Engineer: The target is a Myb/SANT-like domain-containing protein from Oleaceae, possibly just one domain of it, and the starting design is a 63-residue minibinder.

Target sequence: MEAMSWSDQNEHVFIGILYDDVKVGKLHCSTFTKDDWGKINQEMIVVTKSDFGIERLKGKWNCLRNVHRLFSDLLGHTGVTWDPNTNQVNAIEEIWQHFFTINKRNHTTFRREGCKHYELLGEIFSGSTTTEGLGNVSTQLPPTS

Starting design: MDLEKVIEMILEYSMGLNVEQMSVEEMVRYVRENFYEDIKERFGPSEEEFRRAVAIALERAKQ

How does it sit?

Analyst: Every structure and outcome here is computed, and none is measured. The binder's first helix lies against target W6, R56, G59 and K60. The loop after it runs along target I102, N103 and N106, largely through backbone hydrogen bonds. On the second helix, binder D38 and R42 form salt bridges with target R56 and E2.

Engineer: What happens with K5I in the first helix, plus L17D and E20H in the loop?

Analyst: That variant is a far poorer predicted binder. Binder K5 has no steady contact, but L17 makes a backbone hydrogen bond to target N103, and E20 lies against T101, I102 and N103, pairing backbones with I102. The variant has no reliable pose. Disturbing the loop is a plausible cause, though the three mutations cannot be separated.

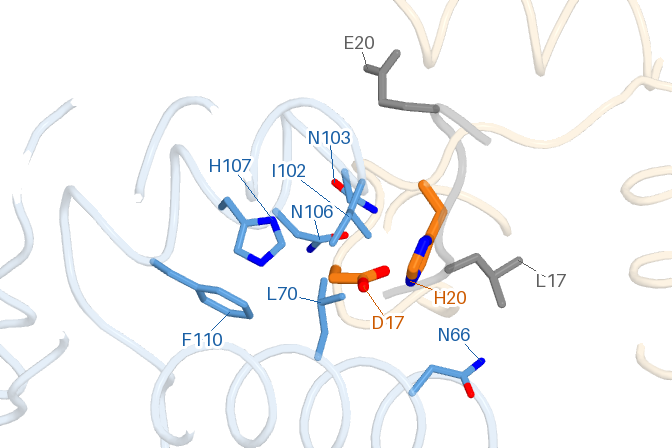
E20H and L17D overlaid on the earlier pose near target I102, N103 and N106, with old side chains gray, new ones orange and target residues blue. In every panel, a dashed line is a polar contact in that particular model; the text goes by what most predictions agree on, which may be fewer bonds.

Engineer: And M15W in the loop, with Y36N and D38Y in the second helix?

Analyst: The calculation strongly favors it, and it becomes the incumbent. Binder M15 rests on target C63, whereas W15 lies against R105 and N106, where a broad ring suits the flat ends of those side chains. N36 gains a backbone hydrogen bond to target E55. Y38 gives up the salt bridge to R56 but meets M4 and also makes a backbone bond to E55.

Elsewhere, binder L11 and S14 gain hydrogen bonds to target R105, and E12 gains one to the W6 backbone. Binder M9 and R42 stop packing against R56, and Y30 loses its bond to target N66. The credit belongs to the three mutations together, and all carry forward.

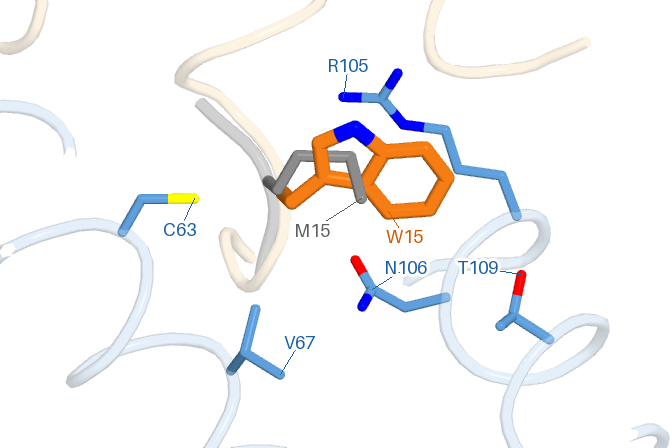
M15W beside target C63, R105 and N106.

Engineer: What about Y13N, in the first helix?

Analyst: It is computed to be highly unfavorable. Binder Y13 hydrogen-bonds to target W6 and nestles among W6, R56, G59 and K60. With asparagine, no convincing pose emerges. Glycine leaves room on a helix surface for a ring, and a short amide probably cannot fill that space or reach as far.

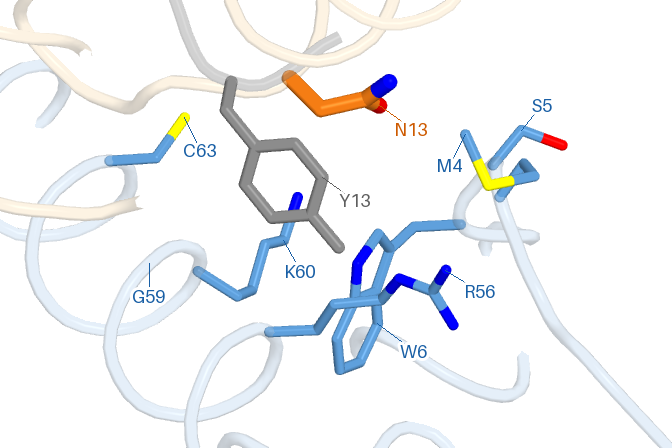
Y13N overlaid on the earlier pose, among target W6, R56, G59 and K60.

Engineer: Does K5R, earlier in that helix, change anything?

Analyst: The prediction is essentially unchanged, so the incumbent stays. Lysine and arginine both merely graze target M4, as might be expected when one long, positive side chain replaces another at the rim. A new hydrogen bond from binder N18 to target R69 brings no evident benefit.

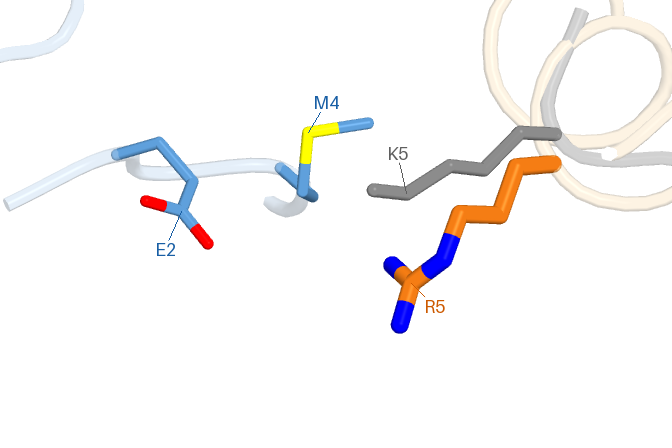
K5R near target E2 and M4.

Engineer: How does Q21E, in the loop, fare?

Analyst: It gives a poorer predicted binder. Binder Q21 leans on target I102, while E21 keeps no steady contact, and binder V19 loses its backbone pairing with I102 and its contact with N103. New contacts with target M4 and R105 do not compensate. A charge may be less comfortable than a neutral amide beside isoleucine, loosening this end of the loop.

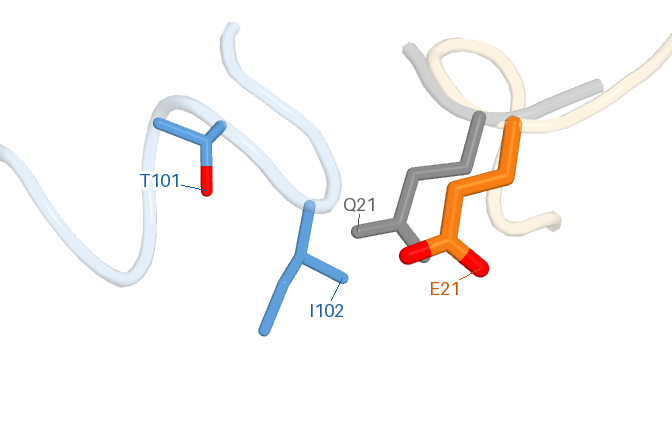
Q21E beside target T101 and I102.

Engineer: What does A61F do in the third helix?

Analyst: The calculation heavily disfavors it. Either side chain only brushes target R105. Binder W15 picks up target C63, and Q21 loses I102. Those shifts hardly explain so large a drop, though the bulky ring may disturb the binder's own packing.

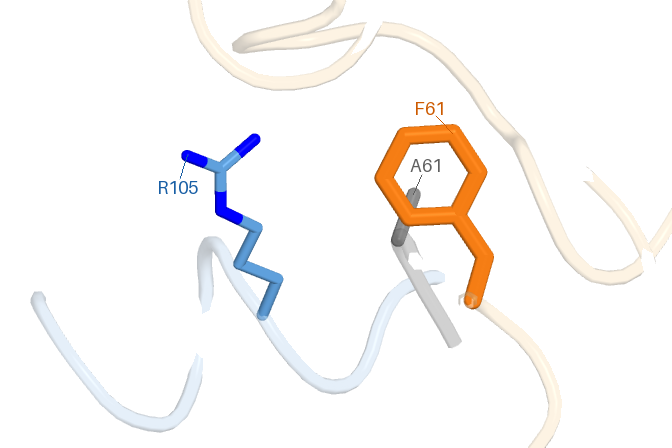
A61F near target R105.

Engineer: And Y30I, in the second helix?

Analyst: That is a much poorer predicted binder. Binder Y30 has only a glancing contact with target N66 in the incumbent, yet the variant has no dependable pose. The interface contacts don't account for this. The tyrosine may help hold the binder in shape.

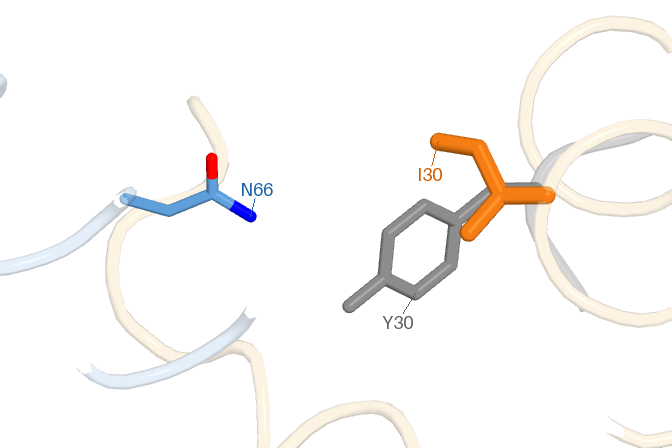
Y30I overlaid on the earlier pose, near target N66.

Engineer: How about M9F, in the first helix?

Analyst: It is computed to be favorable and becomes the incumbent, joining M15W, Y36N and D38Y. Binder M9 sits against target M4, whereas F9 rests on R56, and Y13 extends its contacts to target C63. An aromatic face suits arginine's long stem and flat, charged tip. Methionine also reaches R56 in the starting design, so the advantage may lie in how the rigid ring fits there.

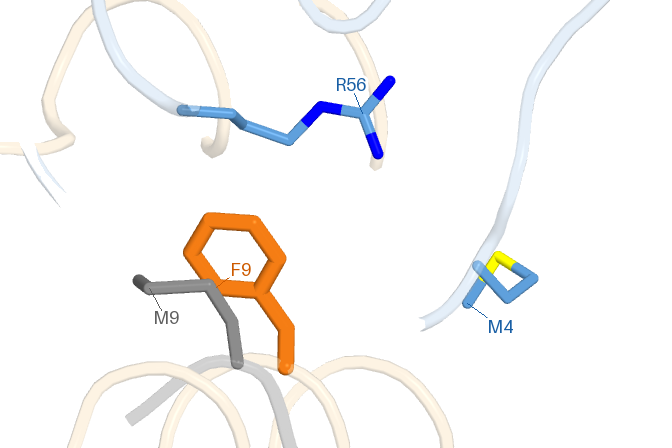
M9F beside target M4 and R56.

Engineer: Take S14V and W15F in the loop, with R42K in the second helix.

Analyst: Together they are strongly disfavored by the calculation. In the incumbent, binder S14 hydrogen-bonds to target R105, W15 covers R105 and N106, and R42 forms a salt bridge with E2. The variant finds no trustworthy pose. Valine lacks the hydroxyl, phenylalanine offers less surface and lysine has fewer ways to grip a carboxylate, so any of them could contribute.

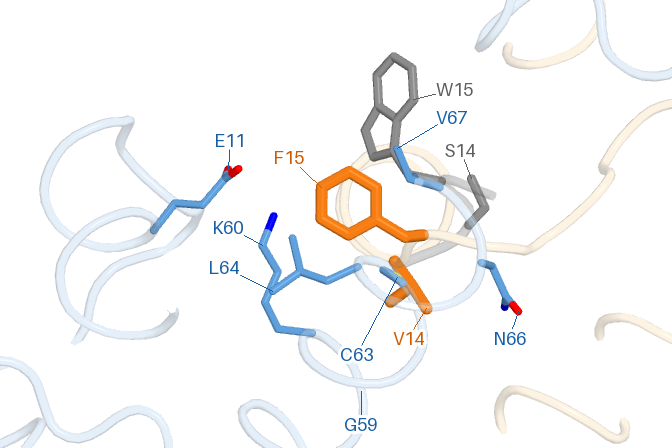
W15F and S14V overlaid on the earlier pose, near target K60, C63 and V67.

Engineer: What about F9Q, back in the first helix?

Analyst: It makes a far poorer predicted binder. The ring that lies on target R56 is gone, and no pose is well supported. Glutamine is about as long as methionine, which is tolerated here, so its polarity is a likelier problem than its length.

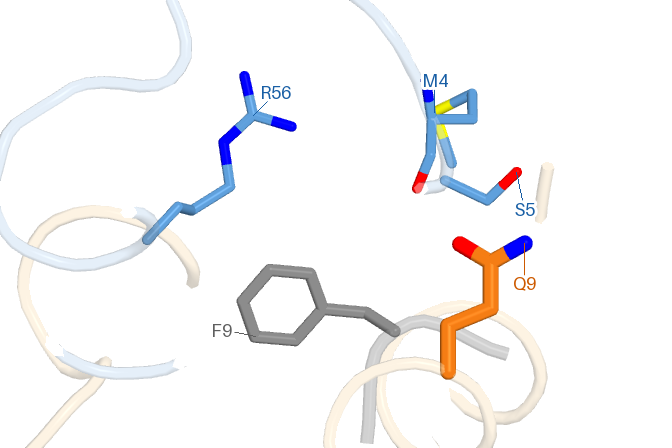
F9Q overlaid on the earlier pose, near target M4, S5 and R56.

Engineer: And F9Y and E12D in that helix, with Q21M in the loop?

Analyst: The combination is computed to be very unfavorable. Besides F9 on target R56, the incumbent has E12 lying against target S5 and W6 and bonding to the W6 backbone, while Q21 now just skims T101. The variant's placement is uncertain. Aspartate may be too short for that hydrogen bond, or the added hydroxyl may fit badly. This does not show that tyrosine alone fails at position 9.

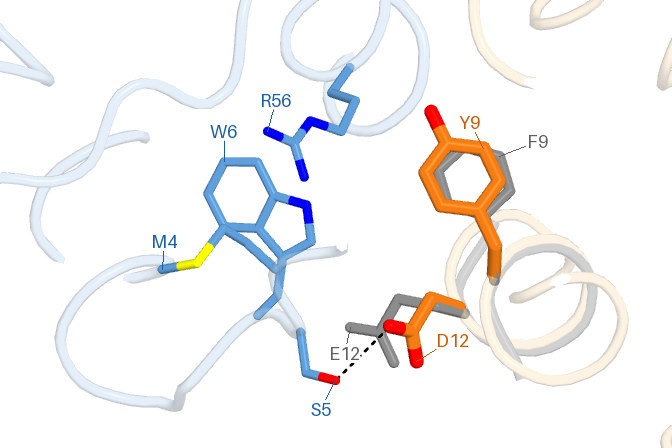
E12D and F9Y beside target S5, W6 and R56.

Engineer: What comes of Y13N in the first helix, E20D in the loop and Y38E in the second helix?

Analyst: The calculation disfavors them by a wide margin. Binder Y13 fills its site around target G59, and E20 touches I102 and bonds to the K104 backbone. Y38 packs against target R56, with a hydrogen bond to E2 and a backbone bond to E55. No reliable pose remains. Y13N is already very damaging alone, so little can be inferred about the other two.

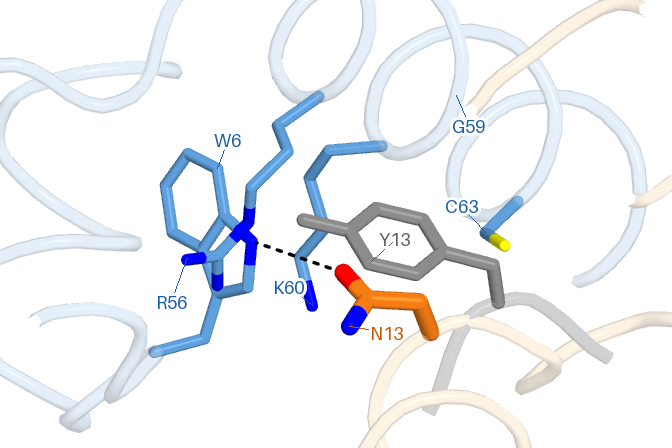
Y13N among target W6, R56, G59, K60 and C63.

Engineer: How about G16V in the loop, with Y30I and Y38P in the second helix?

Analyst: This is a much poorer predicted binder, with no settled pose. Binder G16 makes a backbone hydrogen bond to target N106, and valine could crowd that approach. Proline removes the Y38 ring from target R56 and tends to disrupt a helix. But Y30, now just grazing target C63, tolerates isoleucine badly even alone, which could explain the whole result.

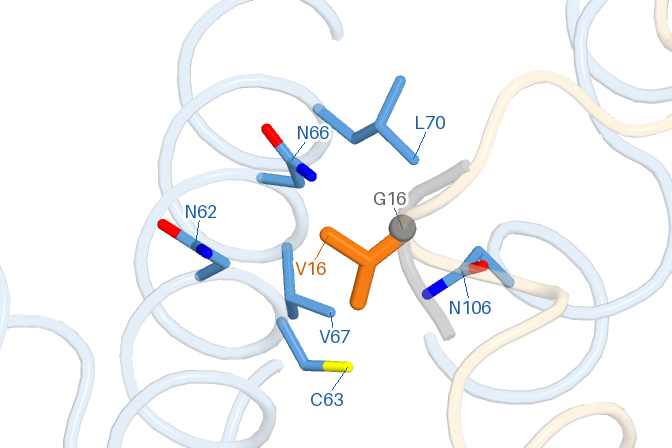
G16V overlaid on the earlier pose, near target C63, N66 and N106.

Engineer: And F35A and R42E in the second helix, with A61V in the third?

Analyst: They are computed to be highly unfavorable. Binder F35 covers target E55 and G59, while alanine scarcely reaches E55. Reversing the charge at position 42 removes the salt bridge to target E2, and V61, like alanine, only brushes R105. Binder E37 and Y38 lose their backbone bonds to E55, and target C63 meets W15 instead of Y13. The second helix seems to lose its footing, though no single mutation can be blamed.

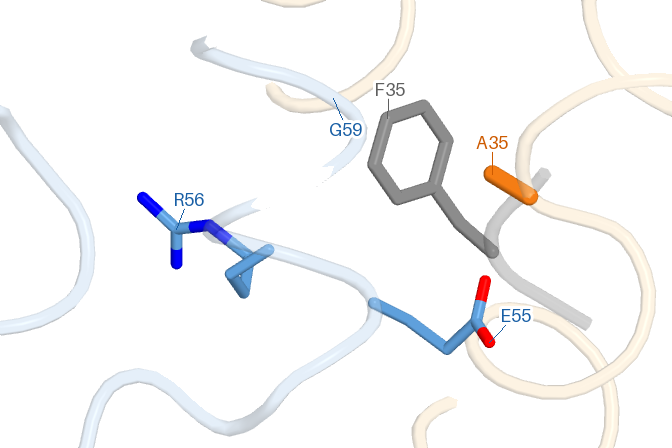
F35A beside target E55, R56 and G59.

Engineer: What about L17F in the loop, with F35H and Y38K in the second helix?

Analyst: That variant is heavily disfavored by the calculation. The incumbent has L17 bonded through its backbone to target N103, F35 on E55 and G59, and Y38 on R56. None of this can be followed in the variant, whose pose is unreliable. Histidine is more polar than phenylalanine, lysine could be repelled by R56, and a ring at 17 might distort the loop, but these remain guesses.

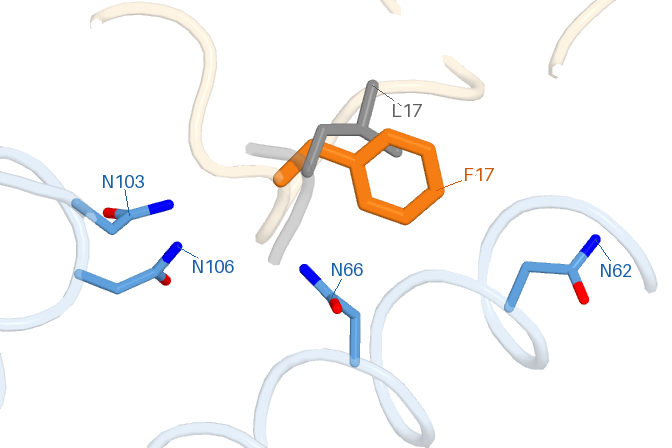
L17F near target N62, N66, N103 and N106.

Engineer: And F9L in the first helix, N18R in the loop and F43V in the second helix?

Analyst: The result is a poorer predicted binder. L9 settles on target M4 instead of R56, much as methionine does before M9F. Binder N18 hardly meets target I102, whereas R18 packs against it and forms a salt bridge with D73. V43 loses a faint contact with target M4, while F35 gains R56 and Y38 gains M4. Losing the ring at 9 may outweigh the new salt bridge, though neither change is isolated.

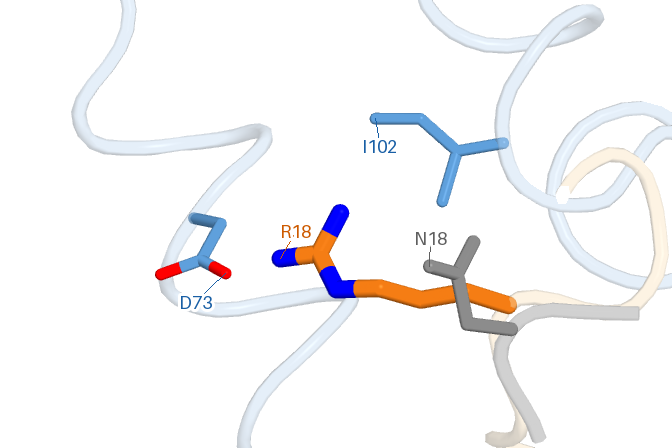
N18R beside target D73 and I102.

Engineer: Which design comes out best overall?

Analyst: The incumbent, carrying M9F, M15W, Y36N and D38Y. It is a far better predicted binder than the start, and its interface is modelled with confidence.

Final design: MDLEKVIEFILEYSWGLNVEQMSVEEMVRYVRENFNEYIKERFGPSEEEFRRAVAIALERAKQ

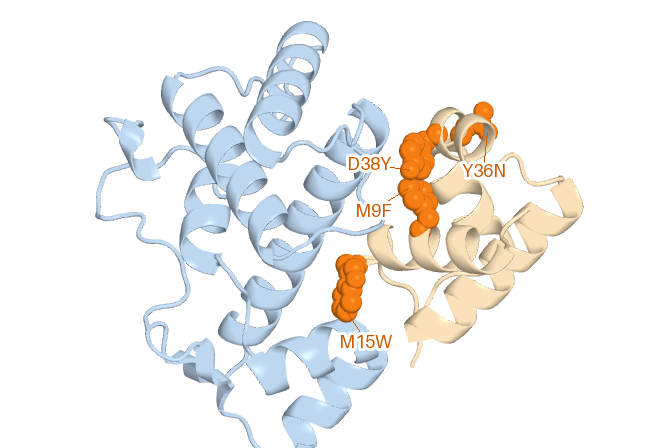
The whole final complex, with the target pale blue, the binder pale orange and side chains that differ from the start as orange spheres.

Engineer: So what does this target want from a binder?

Analyst: The predictions favor aromatic rings around target R56 and G59. The firmest evidence is for binder Y13, which also bonds to target W6, and for F9. F35 and Y38 cover the same area, and W15 lies on target R105 and N106, though those three change only in combinations.

Around the rings, the favored design has long, acidic E12 and E20 reaching the target backbone at W6 and K104, the small, polar S14 at R105, and positive R42 opposite E2. Binder G16 and L17 offer backbone bonds to target N106 and N103, and E37 and Y38 do so to E55.

The predictions argue against asparagine at 13, glutamine at 9, glutamate at 21, isoleucine at 30 and phenylalanine at 61. The last two show that a position can matter greatly while hardly meeting the target.